The target is the bacterial divalent-cation tolerance protein CutA.

Target sequence: MDYIQVMTTVPKREDAERISKELLKKRLAACIQFFEVRSLYWWEGKVEESSEYLLLIKTKSKVYGELEKEILSLHPYETPEIIAVPIRGGFSGYLSWIDGEVK

Starting nanobody, numbered sequentially along the chain: QVQLQESGGGTVQPGGSLKLSCSAAPEGLSSFHITGWFRQAPGQEREFVAGILKRNDYTYYADSVKGRFTISRDNAMNAVYLQMNSVKAEDTAVYYCAAGRGGFGRHVFKNFDYWGQGTQVTVSS

Backbone model:
């Protein structure tokens, strides 16, 4: 069983709440945490800065395709950041819980 | 070369309603990732009014028009509409349709590359 943390950023807290609730309702994630971040990035030759909310989505690799599609359907950006990192280790009780909650 | 065409402008009484339309030729609006409306009153800077994403029909509104204006897309007609309800004198402006094929991540509203000629909306006092 391969577990992953999927990450995406949104501009407003309301966006983070809306996406989180829908992903949990559809059993595409077991746990979602989000918090405000400062984003610095290149845009048209300049470094720009903005405030965003970063979502940390605990799930399993099996559902990534469906998860990505759902995030895309709800996301306010045309080309959103959606990336996944492998969870190479964790408390087995927590990981087993992820497997049990995610479809 | 893509050309955007607005229609539906005119004179409306305060509290009234008006519907603007936007289309594109030769490619149609479905070839753009985002379509939106901007407006410019005399002596003021152009300001964003509303926008809609092609990918998921997600809509954006300026605070000044929330609850009064509705942007929508009709794929069969290949058109984008701005329904203006409860109009105020402050809504008097030239309204421009705009569309873009760029606009990535946080910058969805900064890459409007194509603009219409504008249509006048006048709210009579």
């Amino acid at each position: 069983m391969d577990y992953i943390q999927v990450m995406t950023t949104v501009p407003k807290r309301e966006d983070a709440e809306r996406i989180s609730k829908e992903l949990l309702k559809k059993r595409l994630a077991a746990c979602i945490q989000f918090f405000e971040v400062r984003s610095l990035y290149w845009w048209e030759g300049k470094v720009e800065e903005s405030s965003e909310y970063l979502l940390l989505i605990k799930t399993k690799s099996k559902v990534y395709g469906e998860l990505e599609k759902e995030i895309l359907s709800l996301h306010p950006y045309e080309t959103p950041e959606i990336i996944a990192v492998p969870i190479r280790g964790g408390f087995s009780g927590y990981l087993s819980w992820i497997d049990g909650e995610v479809k | 070369q893509v050309q955007l065409q607005e229609s539906g402008g005119g004179t409306v009484q305060p509290g009234g309603s008006l519907k603007l339309s936007c289309s594109a030729a030769p490619e149609g609006l479905s070839s753009f990732h985002i379509t939106g409306w901007f407006r410019q009153a005399p002596g003021q800077e152009r300001e964003f009014v509303a926008g809609i994403l092609k990918r998921n029909d997600y809509t954006y509104y300026a605070d000044s028009v929330k609850g009064r204006f509705t942007i929508s897309r009709d794929n069969a007609m290949n058109a984008v509409y701005l329904q203006m309800n409860s109009v105020k004198a402050e809504d008097t402006a030239v309204y421009y349709c705009a569309a873009g094929r760029g606009g990535f991540g946080r910058h969805v509203f900064k890459n409007f590359d194509y603009w219409g000629q504008g249509t006048q909306v006048t709210v009579s006092s």

All structures and binding outcomes here are computed, and none has been checked by experiment.

## Round 1

Is predicted binding gained or reduced with Y58Q/Y60W?

Result: Reduced. In the binder's CDR2, Tyr58 hydrogen-bonds to target Asp15, Tyr60 bonds to the backbone of target Pro76, and both rings rest against that proline. Glutamine lacks a ring and tryptophan is bulkier, so either may spoil the fit, though the variant cannot be placed reliably.

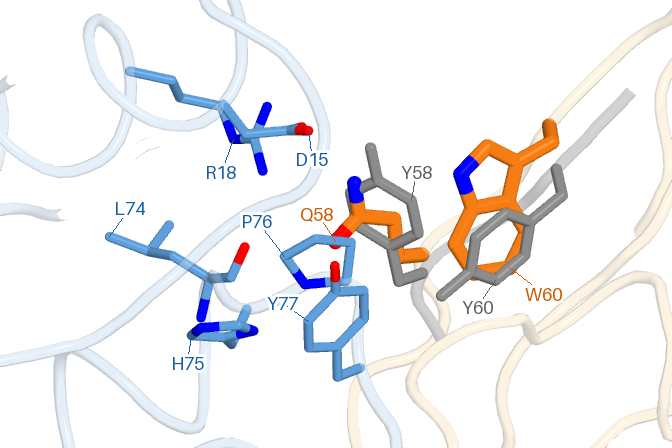
Y58Q/Y60W near target Asp15 and Pro76, with old side chains gray, new ones orange and target residues blue. Dashes in these pictures mark polar contacts in a single prediction; the text goes by what most predictions agree on, which may be fewer bonds.

## Round 2

In predicted binding, is H33F/R55K/G105R an improvement or a regression over the working design?

Result: Neither; it performs on par and is not kept. Phe33 in CDR1 still touches target Glu78 but loses histidine's hydrogen bond. Lys55 in CDR2, like arginine, bonds to the target backbone around Leu72 and Tyr77. Arg105 in CDR3 adds a salt bridge to target Glu81, while binder Asn56 loses contacts. Gains and losses may cancel.

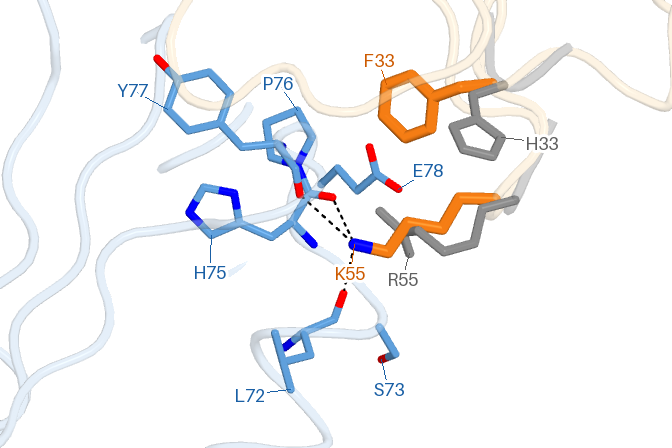
R55K/H33F near target Leu72, Tyr77 and Glu78, with the old binder overlaid on the new pose.

## Round 3

Is R101I/R106S predicted to strengthen or weaken binding?

Result: Neither; it stays about the same, and the working design stands. In CDR3, position 101 has no lasting target contact either way. Ser106 gives up arginine's salt bridge to target Glu52 but still touches target Tyr77, which binder Phe109 now meets too. That bridge appears dispensable here.

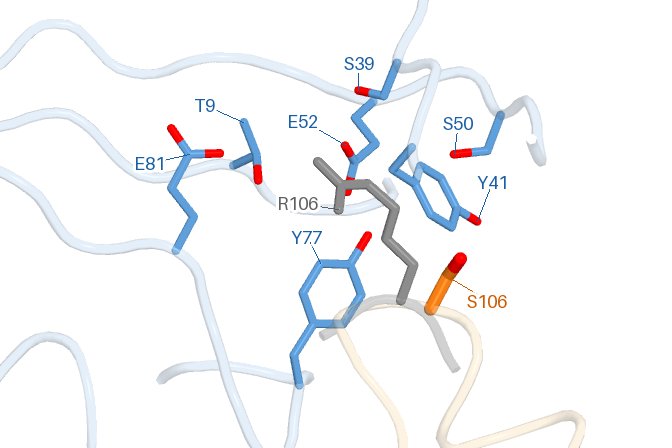
R106S near target Tyr41, Glu52 and Tyr77.

## Round 4

Is predicted binding gained or reduced with G103K/R106V?

Result: Reduced, with no dependable pose. Binder Gly103 in CDR3 only grazes target Glu78 and Thr79. Since serine is tolerated at 106, losing the salt bridge is an unlikely sole cause; branched valine, or lysine replacing a flexible glycine, may strain the loop.

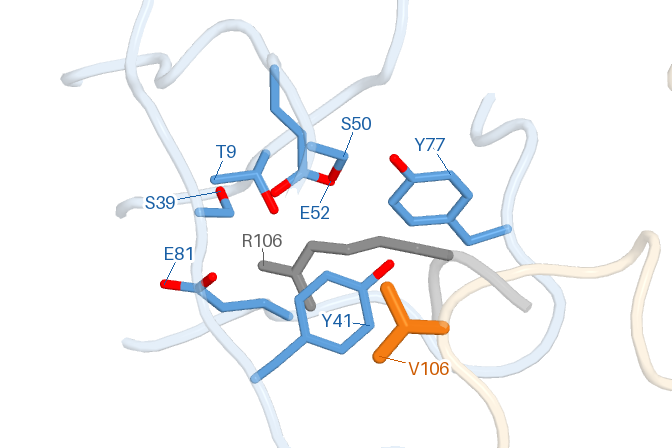
R106V near target Tyr41, Glu52 and Tyr77.

## Round 5

Is R55N/G103N/R106F a predicted improvement or regression?

Result: A regression, and its placement is uncertain. Asparagine may be too short to reach the target backbone as binder Arg55 does. CDR3 also loses Gly103's flexibility and Arg106's charge, so the cause cannot be singled out.

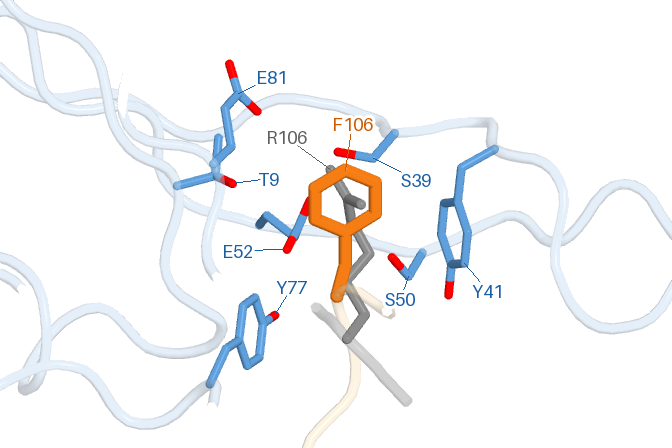
R106F near target Tyr41, Glu52 and Tyr77.

## Round 6

Is G105P/N111K predicted to strengthen or weaken binding?

Result: Predicted to strengthen it, so this becomes the working design. In CDR3, Lys111 keeps asparagine's contact with target Trp43 and adds a salt bridge to target Glu44. Pro105, like glycine, only brushes the target. The charge pair is a plausible cause, though proline may also stiffen the loop.

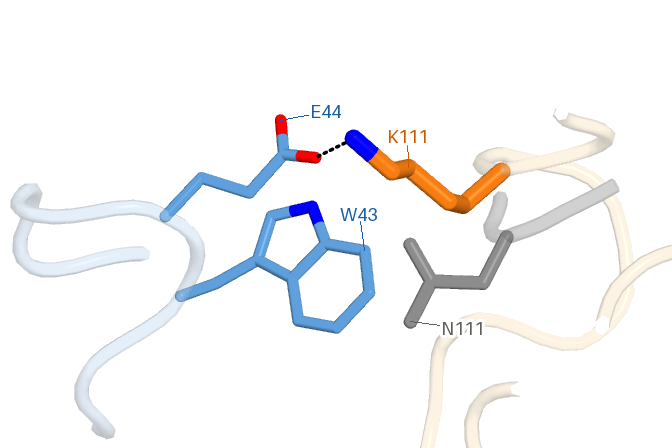
N111K beside target Trp43 and Glu44.

## Round 7

Is predicted binding gained or reduced with R55Y/F104W?

Result: Greatly reduced, leaving no credible pose. Binder Arg55 bonds to the backbone of target Leu72, His75, Tyr77 and Glu78, a network tyrosine is unlikely to reproduce. In CDR3, Phe104 now lies against target Trp43, where a larger ring might not fit.

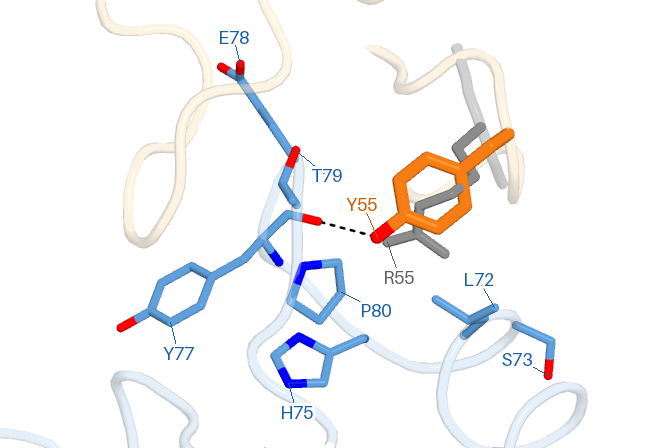
R55Y near target Leu72, His75, Tyr77 and Glu78.

## Round 8

Is R55S/F104M a predicted improvement or regression?

Result: A regression, with no trustworthy placement. Serine probably cannot span the target backbone that binder Arg55 holds, and methionine removes the aromatic ring facing target Trp43. Either could matter.

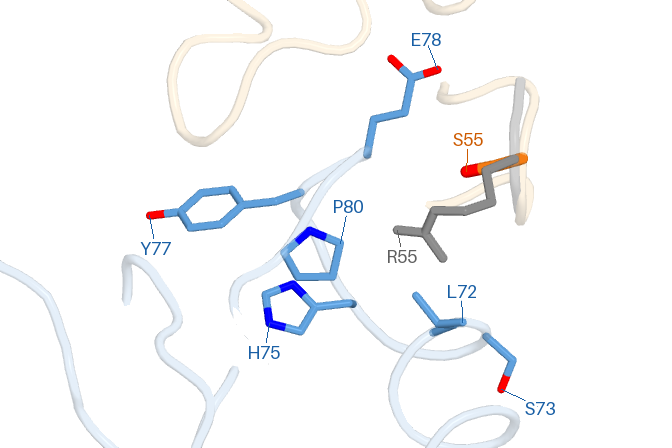
R55S near target Leu72, His75, Tyr77 and Glu78.

## Round 9

Is L53V/Y58G/K111L predicted to strengthen or weaken binding?

Result: Predicted to weaken it sharply; the pose is unresolved. The changes shorten CDR2's Leu53, which rests on target Pro76 through Glu78, remove Tyr58's ring from that proline, and strip the charge that pairs with target Glu44. These losses may add up.

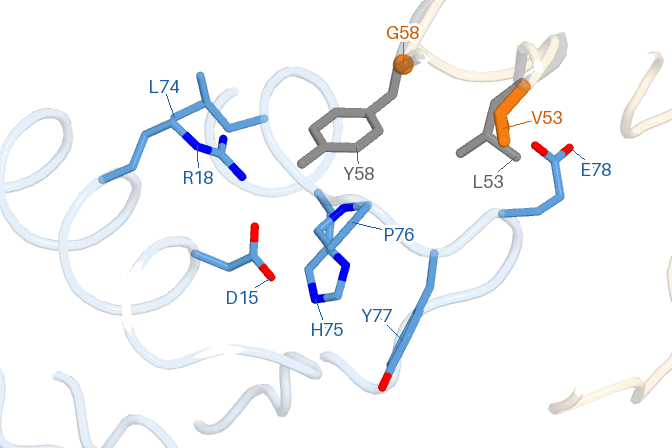
L53V/Y58G near target Asp15 and Pro76, with the variant overlaid on the earlier pose.

## Round 10

Is predicted binding gained or reduced with R55P/V108I?

Result: Greatly reduced, without a reliable pose. Proline cannot donate the hydrogen bonds of binder Arg55 and may distort CDR2. Val108 in CDR3 only skims target Pro76 and Tyr77, and isoleucine's effect there is unknown.

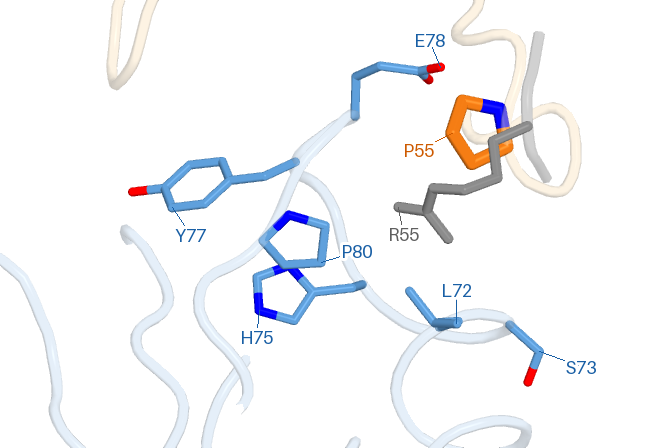
R55P near target Leu72 and Tyr77, with the variant overlaid on the earlier pose.

## Round 11

Is F104Y/V108T a predicted improvement or regression?

Result: An improvement, and both changes carry forward. Binder Tyr104 stays against target Trp43, and its backbone now bonds to target Glu78. Threonine is shaped like valine but has a hydroxyl, and Thr108 nestles against target Pro76 and bonds to its backbone. These gains seem to outweigh the hydrogen bonds lost by binder Tyr58 and Tyr60.

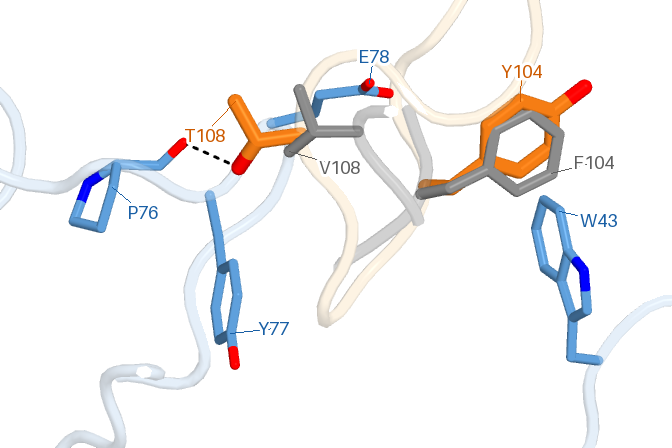
F104Y/V108T near target Trp43, Pro76 and Glu78.

## Round 12

Is G28P/P105G/K110E predicted to strengthen or weaken binding?

Result: Predicted to strengthen it, giving a new working design. Position 28 in CDR1 stays clear of the target. Restored Gly105 forms a backbone-to-backbone hydrogen bond with target Thr79, which proline only touches. In CDR3, Glu110 trades lysine's salt bridge with target Glu48 for a hydrogen bond to target Trp43. Binder Arg55 also gains a salt bridge to target Glu78. The credit cannot be divided.

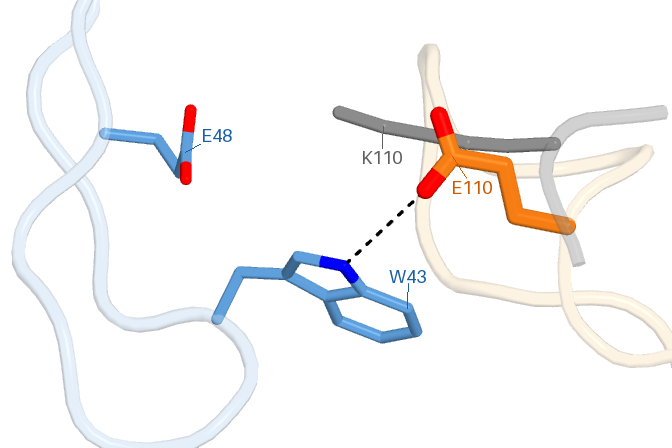
K110E beside target Trp43 and Glu48.

## Round 13

Is predicted binding gained or reduced with N56Y/Y58W/Y104S?

Result: Greatly reduced, and no convincing pose emerges. CDR2's Asn56 bonds to the backbone of target Leu72, Ser73 and His75, around a helix end. Larger rings at 56 and 58 may crowd this spot, while Ser104 removes the ring now contacting target Tyr41, Trp43 and Thr79.

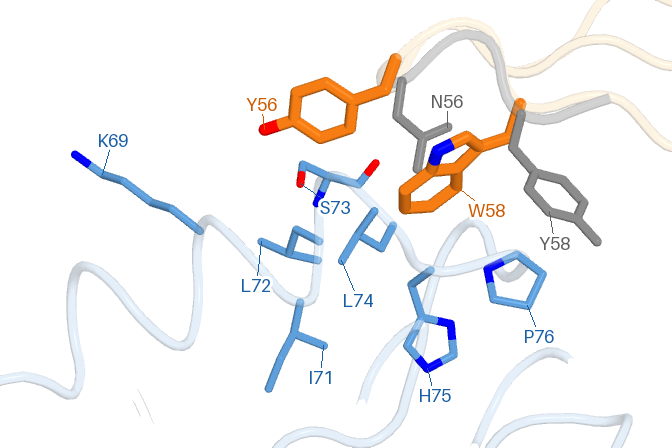
Y58W/N56Y near target Ser73 and Pro76, with the variant overlaid on the earlier pose.

## Round 14

Is Y104F/R106S a predicted improvement or regression?

Result: A large regression, with placement in doubt. Binder Phe104 and Ser106 coexist harmlessly in round 3, but Arg106 now touches target Pro11 and Tyr77 and hydrogen-bonds to target Ser50 and the Ser51 backbone. The remodelled CDR3 may have come to depend on this arginine, on Tyr104's hydroxyl, or on both.

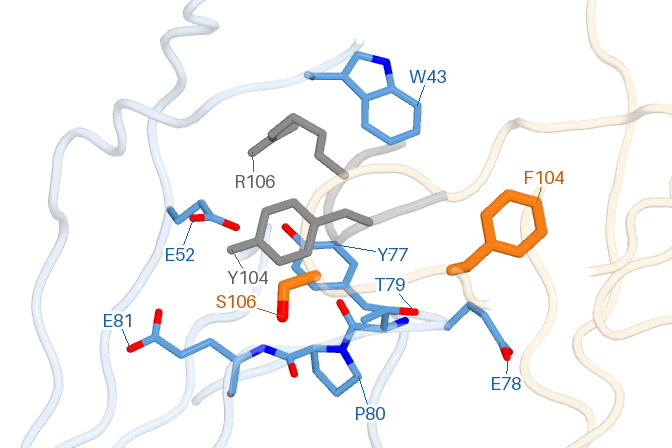
R106S/Y104F near target Trp43, Tyr77 and Thr79, with the variant overlaid on the earlier pose.

## Round 15

Is N56T/R106H/K111I predicted to strengthen or weaken binding?

Result: Predicted to weaken it greatly, with no dependable pose. Threonine lacks the amide of binder Asn56, histidine lacks Arg106's reach toward target Ser50, and isoleucine cannot form a salt bridge with target Glu44. Any of these could contribute.

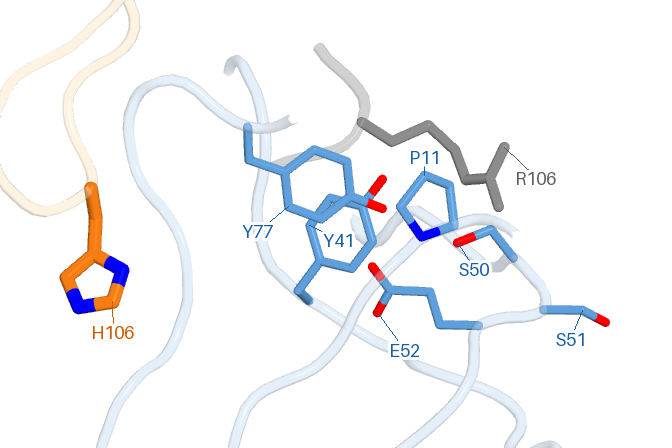
R106H near target Pro11, Ser50 and Tyr77, with the variant overlaid on the earlier pose.

## Round 16

Is predicted binding gained or reduced with H33A/T35M?

Result: Neither; it is essentially unchanged, and the working design stays. In CDR1, Ala33 still touches target Glu78 without histidine's hydrogen bond, and position 35 makes no lasting target contact either way. As in round 2, that bond looks expendable.

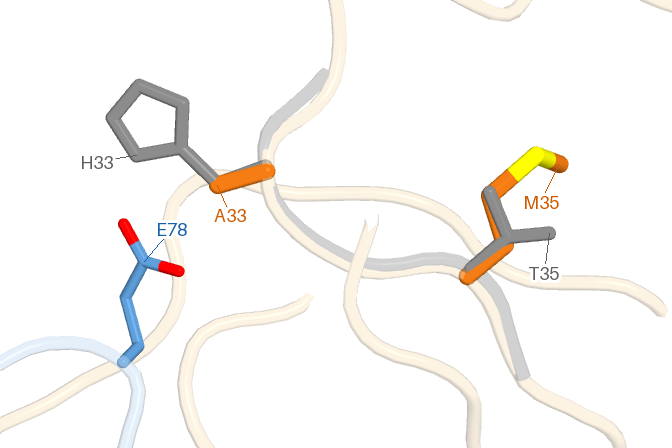
H33A/T35M near target Glu78.

## Round 17

Is L53Y/G105S/R106A a predicted improvement or regression?

Result: A large regression, and the binder shifts. Tyr53 loses leucine's contact with target Glu78. Ser105 moves against target Trp43, while Ala106 takes over the backbone bond to target Thr79 and loses arginine's contacts. Binder His33 and Arg55 also lose hydrogen bonds to target Glu78. New contacts from binder Tyr58 and Tyr60 apparently cannot compensate.

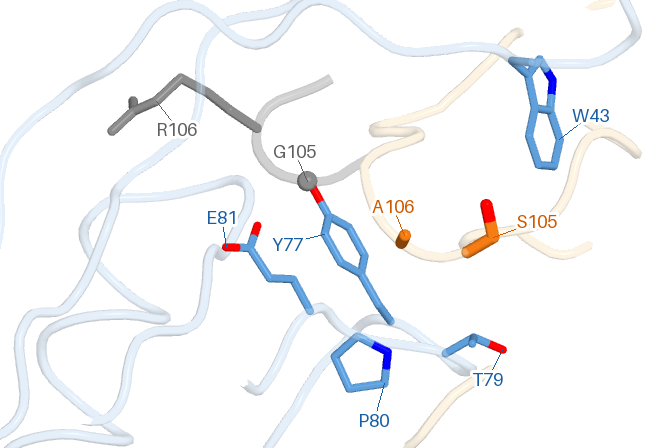
R106A/G105S near target Trp43 and Thr79, with the old binder overlaid on the new pose.

## The best design and what CutA wants

The best design comes from round 12 and carries G28P/F104Y/V108T/K110E/N111K. It is predicted to bind far better than the start, with moderate confidence in its interface.

Final sequence: QVQLQESGGGTVQPGGSLKLSCSAAPEPLSSFHITGWFRQAPGQEREFVAGILKRNDYTYYADSVKGRFTISRDNAMNAVYLQMNSVKAEDTAVYYCAAGRGGYGRHTFEKFDYWGQGTQVTVSS

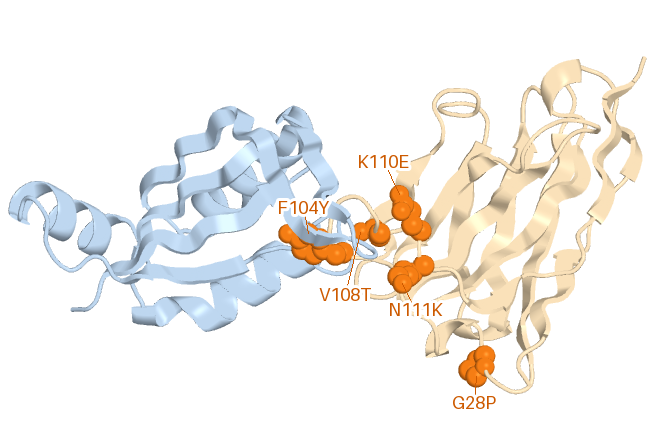
The final complex, with the target pale blue, the binder pale orange and side chains differing from the start as orange spheres.

The predictions favor hydrogen bonds to the target's backbone from Leu72 to Thr79. In the binder, that suggests a long, positive donor at 55 (arginine, or possibly lysine), asparagine at 56, glycine at 105 and threonine at 108, with Leu53 and Tyr58 packing alongside.

Around target Tyr41 and Trp43, they favor binder Tyr104, the never-varied His107, and Glu110 as a hydrogen-bond acceptor. Binder Lys111 pairs with target Glu44, and Arg106 reaches toward target Ser50. Position 33 tolerates quite different side chains.

The predictions argue against short, aromatic or proline residues at binder position 55, replacing Gly103 or Tyr58, a hydrophobic residue at 111, and removing Arg106 once CDR3 is remodelled. Every round combines changes, so these preferences for individual positions remain inferences.